Side-chain substitutions in a nanobody against a carboxypeptidase-like regulatory domain

The target, a carboxypeptidase-like regulatory domain-containing protein from Chitinophagaceae: MQNKQLLFVLLILFFSSRGIAQADSRTLTGIVTTEHGTPIEGVSVQIKGKRYFSGSQADGIYYIPVKESDSVLVFRYAGYNTQEVKITGEREYNISLRKKTPQFASSFR

The starting nanobody: DVQLQESGGGLVQAGGSLRLSCAASGSTSGIFFRGWWRQAPGKEREFVARIDSEGDTLLADSVKGRFTISIDSAENTLALQMNRLKPEDTAVYYCFAIAGRLYWGQGTQVTVSS

Here is the predicted structure of the unmutated complex.
Amino acid sequence: MQNKQLLFVLLILFFSSRGIAQADSRTLTGIVTTEHGTPIEGVSVQIKGKRYFSGSQADGIYYIPVKESDSVLVFRYAGYNTQEVKITGEREYNISLRKKTPQFASSFR
Amino acid sequence: DVQLQESGGGLVQAGGSLRLSCAASGSTSGIFFRGWWRQAPGKEREFVARIDSEGDTLLADSVKGRFTISIDSAENTLALQMNRLKPEDTAVYYCFAIAGRLYWGQGTQVTVSS
């Protein structure tokens, strides 16, 4: 009897207040670009403090599942400054990355 | 989705001026970047200028001091003022927008005769 309600758990978890708190996982999306607006493929998108990560696609678009307890996204790409972004309740976060300034060029002058 | 429509291209003598416009329609409230790229025949697409949602601008070194980018928020229209045009500025100018993805206009031809 109750097994049929449990079998429909995939679609109706949101009817339970317990399931609503547990099912507050959502997918964030956006595009990662240079400061010129060029999409960047292969950017690591990671929830701060967790091992799970996603990547930006050829069009610069990424998708990353997050939970309500997750608070910061980290965007990493070789040769570019890492950027951290607070998760503030939106689903779409668009990011521009800046190229690193060579450290030794400044130091040797 | 965002739709972009350029206008204002044409033929101009070297040293002259043109003003390009790009009207944005559709879901425009979330635009992160707006700007211009250009492509000359046989060359790769080249960054010209962009403006972000806070009004901060970035221009390519090749056009700094000659071009100005602006937005008329009342008309939701992006503008590129191009002064002291050179033959090297001859290109198709593309409006672009970043709003969850990259959107392009169809382009407008600018031809600068020597």

The site on the target joins two stretches of chain. One runs from strand residues Gly30, Ile31, Thr33 and Thr34 into a loop, Glu35 to Pro39. The other comprises Glu92 and Asn94 in a loop and Ile95 and Ser96 in a strand. Ile61 lies alongside. The nanobody meets this surface with its three complementarity-determining regions (CDRs) and part of its framework, and its residues are numbered sequentially, not by an antibody scheme.

All structures and binding effects here are predicted by computation, not measured. Each mutant is made from, and compared with, the current lead, initially the starting nanobody.

1. F33L and R101Y replace the binder's Phe33 in CDR1, which rests against target Glu35, Gly37 and Ser96, and Arg101 in CDR3, which lies on target Ile61. Probably, the pair leaves the binder holding the target far less tightly. No reliable bound structure emerges. Leucine may cover the surface less well than a flat ring, but either substitution could be responsible.

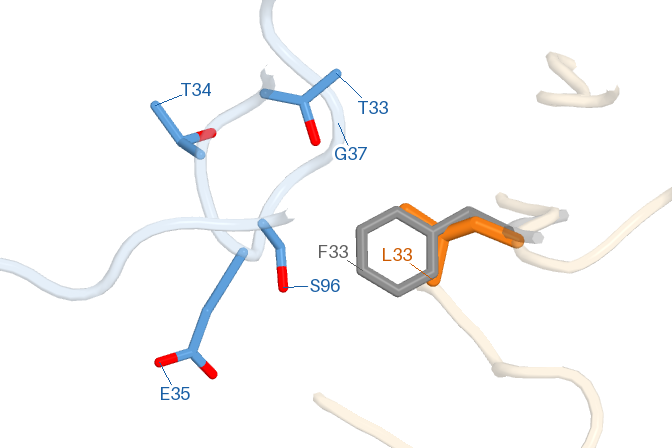
F33L near target Glu35, Gly37 and Ser96, with the old side chain in gray, the new one in orange and target residues in blue. These views use one predicted model apiece and draw its polar contacts as dashes; the text follows the consensus of the predictions, so the two can differ.

2. G100L adds a bulky side chain to the binder's Gly100 in CDR3, whose backbone hydrogen-bonds to target Glu92 and Asn94. Modeling suggests that the binder loses much of its affinity. Its position on the target becomes uncertain. Glycine permits close approach and unusual backbone angles, and leucine may deny the loop either.

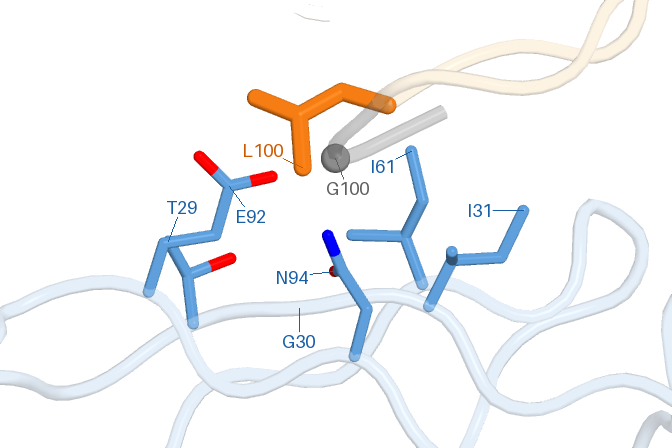
G100L with target Ile31, Ile61, Glu92 and Asn94.

3. G100E puts an acidic residue at the same glycine, beside its target partners Glu92 and Asn94. Swapped into the current lead, it is predicted to impair binding severely. The model finds no convincing complex. Repulsion from Glu92 could contribute, although the similar result with uncharged leucine points to a problem of space or backbone shape.

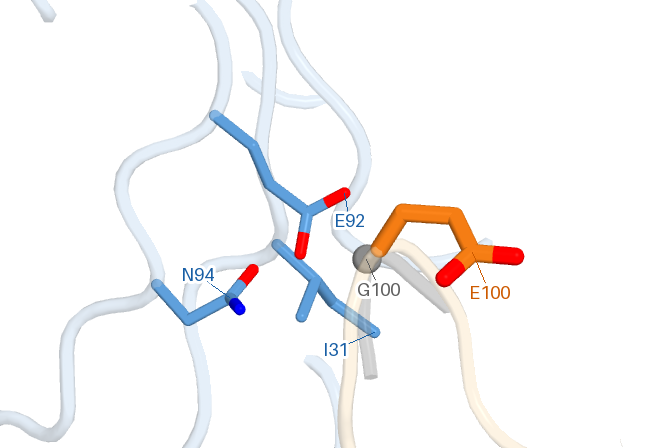
G100E with target Ile31, Glu92 and Asn94.

4. G100N and R101Y change neighboring CDR3 residues, the first bonded to target Glu92 and Asn94, the second touching target Ile61. For this mutant, binding probably deteriorates sharply. New contacts cannot be assigned with confidence. Asparagine can often adopt glycine-like angles, yet it still occupies more room. The loss of glycine may suffice to explain the result, leaving the effect of Tyr101 unknown.

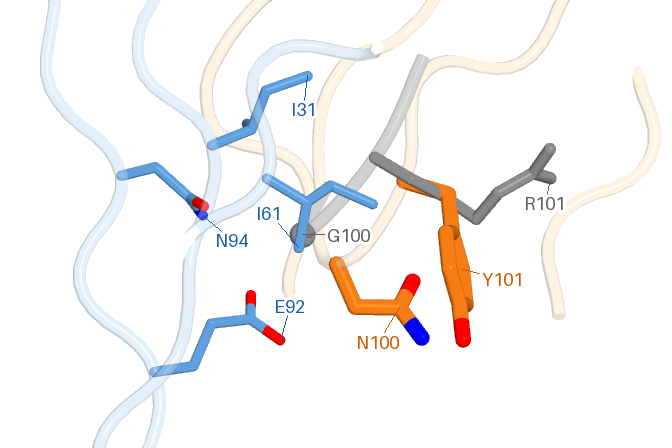
G100N and R101Y with target Ile61, Glu92 and Asn94.

5. A99G removes the methyl group of the binder's Ala99 in CDR3, which only grazes target Glu92 and Asn94. Owing to this substitution, the modeled complex weakens greatly. No dependable binding geometry remains, and such slight contacts do not explain why. One possibility is that two consecutive glycines make the loop too flexible.

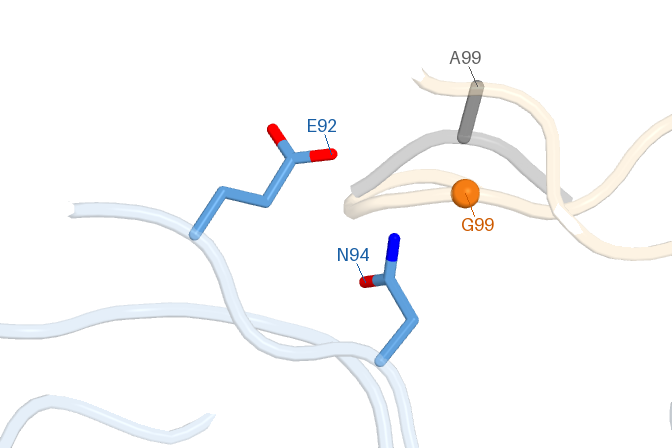
A99G with target Glu92 and Asn94.

6. F32L and F96Y alter the binder's Phe32 in CDR1, which sits against target Asn94, Ile95 and Ser96, and Phe96 in CDR3, which covers target Gly37. Probably, the pair leaves the binder gripping the target more tightly, and this mutant becomes the current lead. Leu32 touches the same three residues, while Tyr96 forms a hydrogen bond to the backbone of target His36. Elsewhere, the backbone of the binder's Gly30 gains a bond to target Asn94, and the binder's Ile98 loses contact with target Ile31. The tyrosine hydroxyl plausibly helps by reaching a polar group that phenylalanine cannot bond to, but neither substitution can be credited alone.

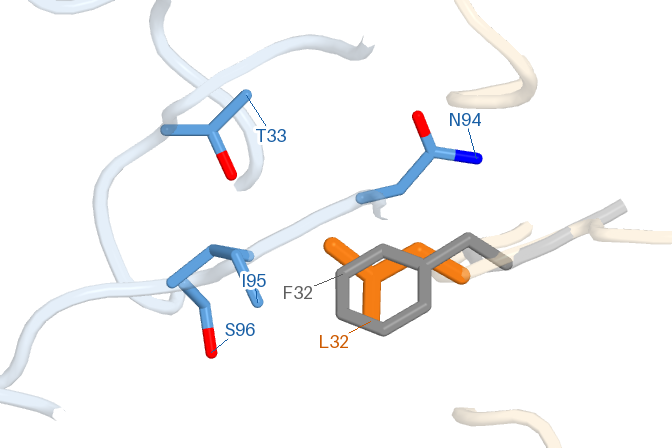
F32L with target Thr33, Asn94, Ile95 and Ser96.

7. G100A adds just a methyl group to the binder's Gly100, whose backbone in the current lead bonds to target Asn94. Modeling suggests a steep fall in affinity. The nanobody no longer docks convincingly. Since even the smallest side chain is costly, the position appears to need glycine itself, for its compactness or its backbone freedom.

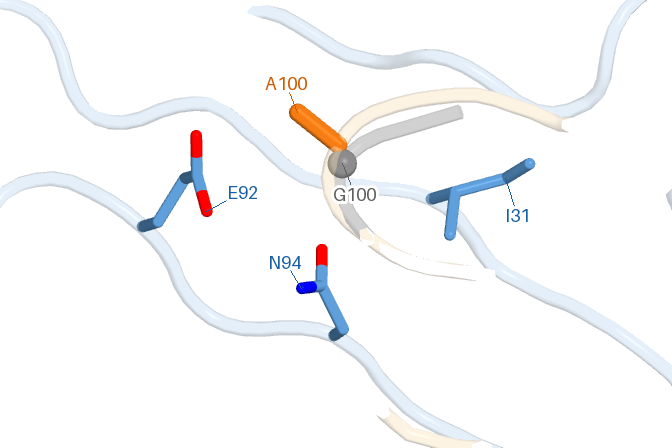
G100A with target Ile31, Glu92 and Asn94.

8. L32Y and G100P replace the binder's Leu32, lying along target Asn94, Ile95 and Ser96, and Gly100, bonded to target Asn94. Introduced into the current lead, they are expected to impair binding heavily. The arrangement of the complex is unresolved. Proline restricts the backbone and lacks an amide hydrogen, making it a likely cause, so little can be concluded about Tyr32.

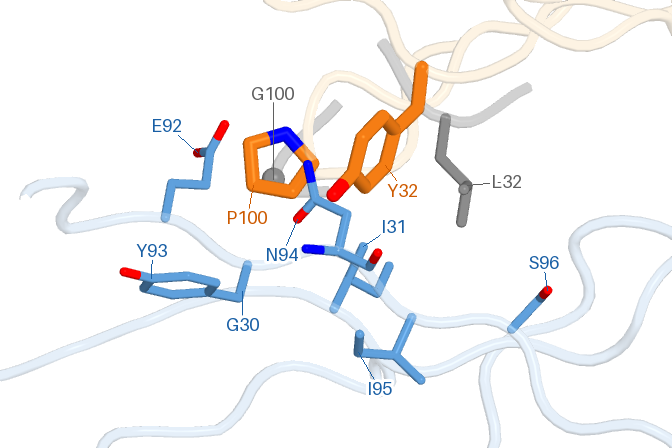
L32Y and G100P with target Glu92, Asn94, Ile95 and Ser96.

9. L102T places a shorter, polar residue at the binder's Leu102 in CDR3, which leans on target Pro39. For this mutant, binding probably deteriorates drastically. The model cannot place the nanobody reliably. A proline ring offers a nonpolar surface, and threonine may be too short and too hydrophilic to cover it as leucine does.

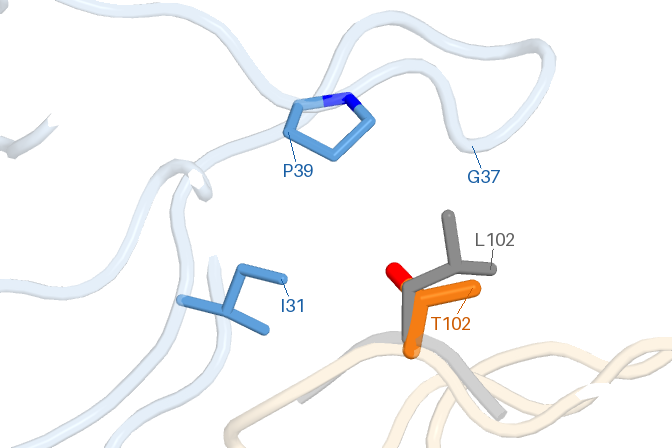
L102T with target Ile31, Gly37 and Pro39.

10. A99K puts a long, basic side chain at the binder's Ala99, which makes only marginal contact with target Glu92 and Asn94. Owing to this substitution, the predicted complex strengthens, and Lys99 joins Leu32 and Tyr96 in the current lead. The lysine forms a salt bridge with Glu92, while the bond from the binder's Gly30 to Asn94 disappears. The likely gain comes from reaching an acidic group that alanine leaves unpaired, which apparently outweighs the lost bond.

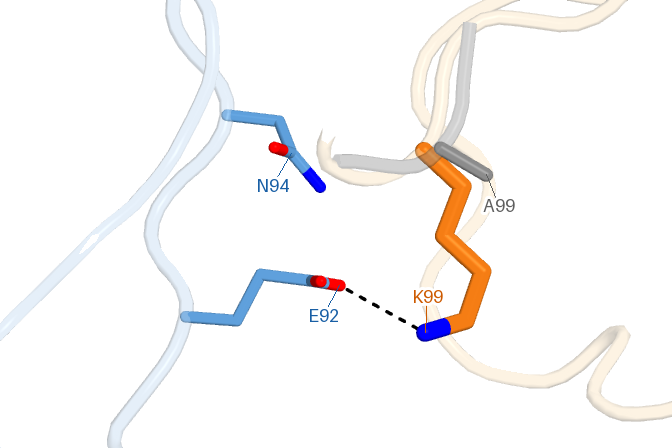
A99K with target Glu92 and Asn94.

11. R50E reverses the charge of the binder's Arg50 in CDR2, which makes both a salt bridge to target Glu35 and a hydrogen bond to its backbone. Probably, this leaves the binder attached far less tightly. No credible complex is obtained. Glutamate can reproduce neither interaction and would presumably repel Glu35.

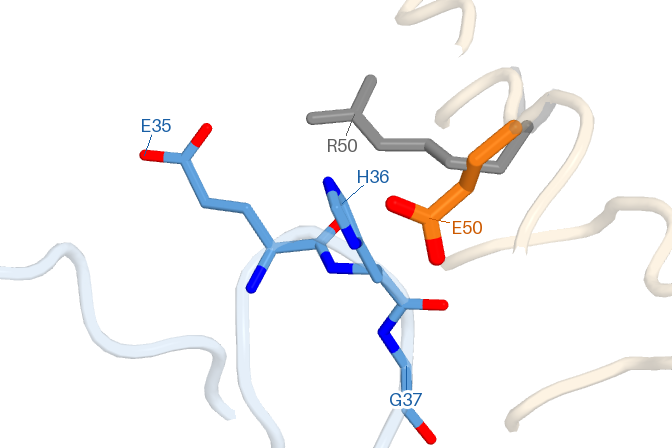
R50E with target Glu35, His36 and Gly37.

12. F33I exchanges the binder's Phe33, in contact with target Glu35, Gly37 and Ser96, for a branched aliphatic residue. Modeling suggests that the binder loses a great deal of affinity. Where it would sit is unclear. Hydrophobicity alone seems insufficient here, perhaps because a broad, flat ring is needed to lie against the target loop at Gly37.

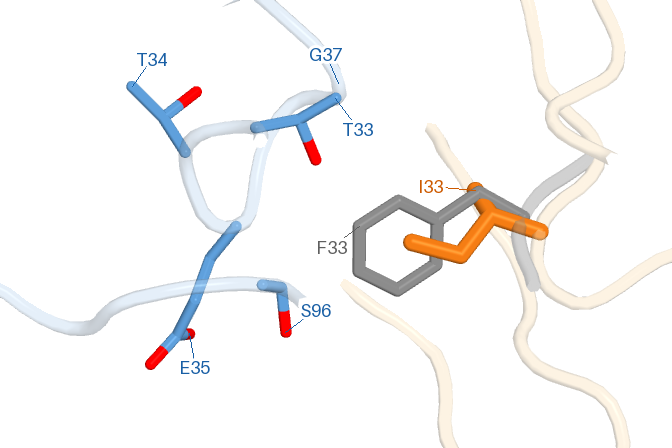
F33I with target Glu35, Gly37 and Ser96.

13. F33P substitutes a small, rigid ring for the same phenylalanine, which spans target Glu35, Gly37 and Ser96. Swapped into the current lead, it is computed to impair binding severely. The bound structure is again poorly defined. Proline probably cannot reach across this surface, and it may also distort CDR1.

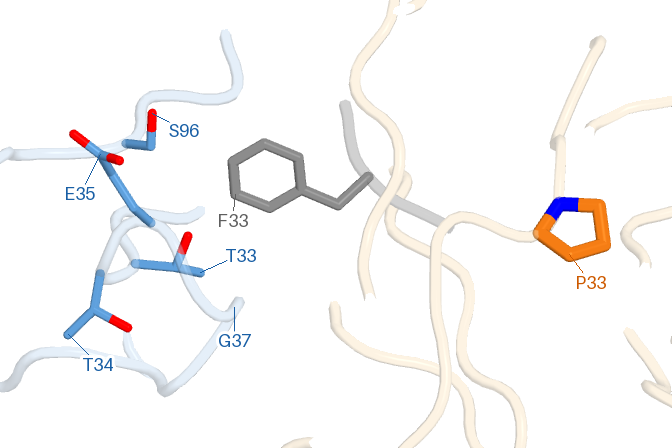
F33P with target Thr33, Glu35, Gly37 and Ser96.

14. F33H and Y96A change the binder's Phe33, on target Glu35, Gly37 and Ser96, and Tyr96, hydrogen-bonded to the backbone of target His36. For this mutant, binding probably deteriorates greatly. The model yields no trustworthy contacts. Histidine is smaller and more polar than phenylalanine, and alanine has neither tyrosine's ring nor its hydroxyl, so either could account for the loss.

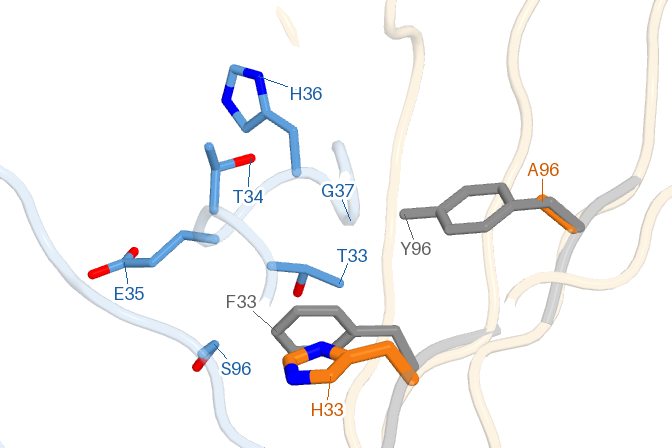
F33H and Y96A with target Glu35, His36, Gly37 and Ser96.

15. L32F and F33Y restore the original residue at the binder's Leu32, now touching target Asn94 and Ile95, and add a hydroxyl to Phe33, which meets target Glu35, Gly37 and Ser96. Owing to the pair, the modeled complex weakens, though less than in the preceding mutant. Phe32 extends to Ser96, and Tyr33 keeps the old contacts while adding a hydrogen bond to Ser96. The binder's Gly100 also regains its backbone bond to target Glu92, but Lys99 loses its salt bridge to that residue. The new bonds may not repay the lost charge pair, although the roles of the two substitutions cannot be separated.

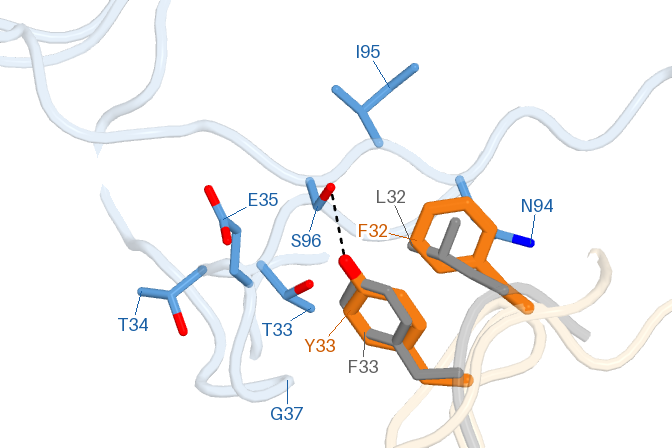
L32F and F33Y with target Glu35, Gly37, Asn94, Ile95 and Ser96.

16. L32V shortens the binder's Leu32, which lies against target Asn94 and Ile95, by one carbon. Probably, this leaves the binder holding the target much less tightly. Val32 still touches Asn94 but no longer reaches Ile95, and the salt bridge from the binder's Lys99 to target Glu92 is lost. A side chain that is too short may loosen the fit along this whole edge of the site.

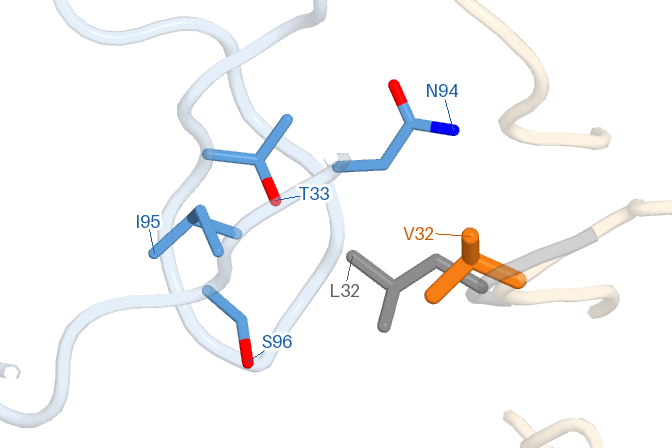
L32V with target Asn94, Ile95 and Ser96.

17. L32T and G100I put β-branched residues at the binder's Leu32, on target Asn94 and Ile95, and Gly100, bonded to target Asn94. Modeling suggests a large loss of affinity. No well-defined complex results. Threonine is as short as valine, and isoleucine adds bulk where even alanine is poorly tolerated, so both may contribute.

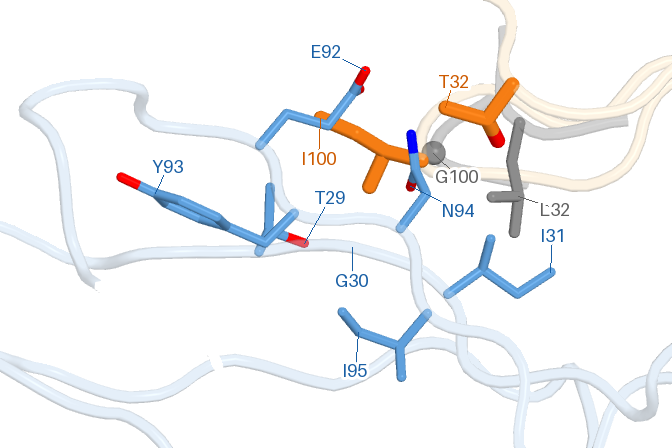
L32T and G100I with target Ile31, Glu92, Asn94 and Ile95.

The best design overall is mutant 10, which carries F32L, F96Y and A99K. It is predicted to bind far better than the starting nanobody, and its interface is modeled with confidence.

Its sequence is: DVQLQESGGGLVQAGGSLRLSCAASGSTSGILFRGWWRQAPGKEREFVARIDSEGDTLLADSVKGRFTISIDSAENTLALQMNRLKPEDTAVYYCYAIKGRLYWGQGTQVTVSS

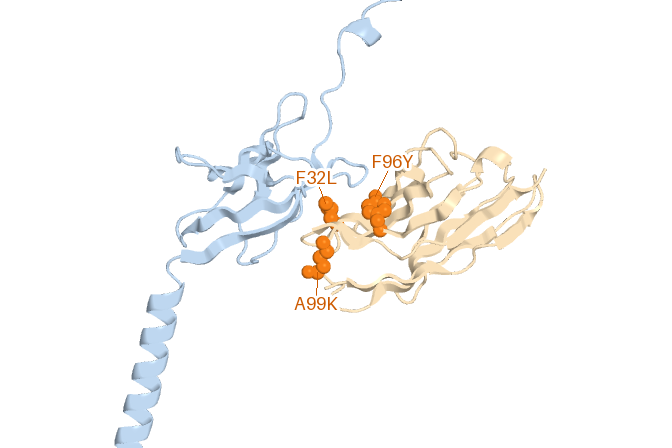
The final complex, with the target in pale blue, the binder in pale orange and the side chains that differ from the start as orange spheres.

The predictions favor a binder with positive charges facing two target glutamates: Arg50 for Glu35 and Lys99 for Glu92. Along the target loop, they favor phenylalanine at binder position 33, spanning Glu35, Gly37 and Ser96, and leucine at 102 against Pro39. Position 32 appears to need a nonpolar side chain long enough to reach target Ile95. Leucine serves there, together with a tyrosine at 96 that bonds to the backbone of target His36. Position 100 calls for glycine, whose backbone bonds to target Asn94. The binder's Phe47, Leu58 and Ile98 complete the packing around target Thr33 and Glu35 to Gly37, though their importance is untested.

The same predictions argue against any of the side chains tried at position 100, glycine at 99, an acidic residue at 50, nonaromatic residues at 33, and shorter side chains at 32 or 102. They also suggest that extra hydrogen bonds are a poor exchange for the salt bridge to target Glu92.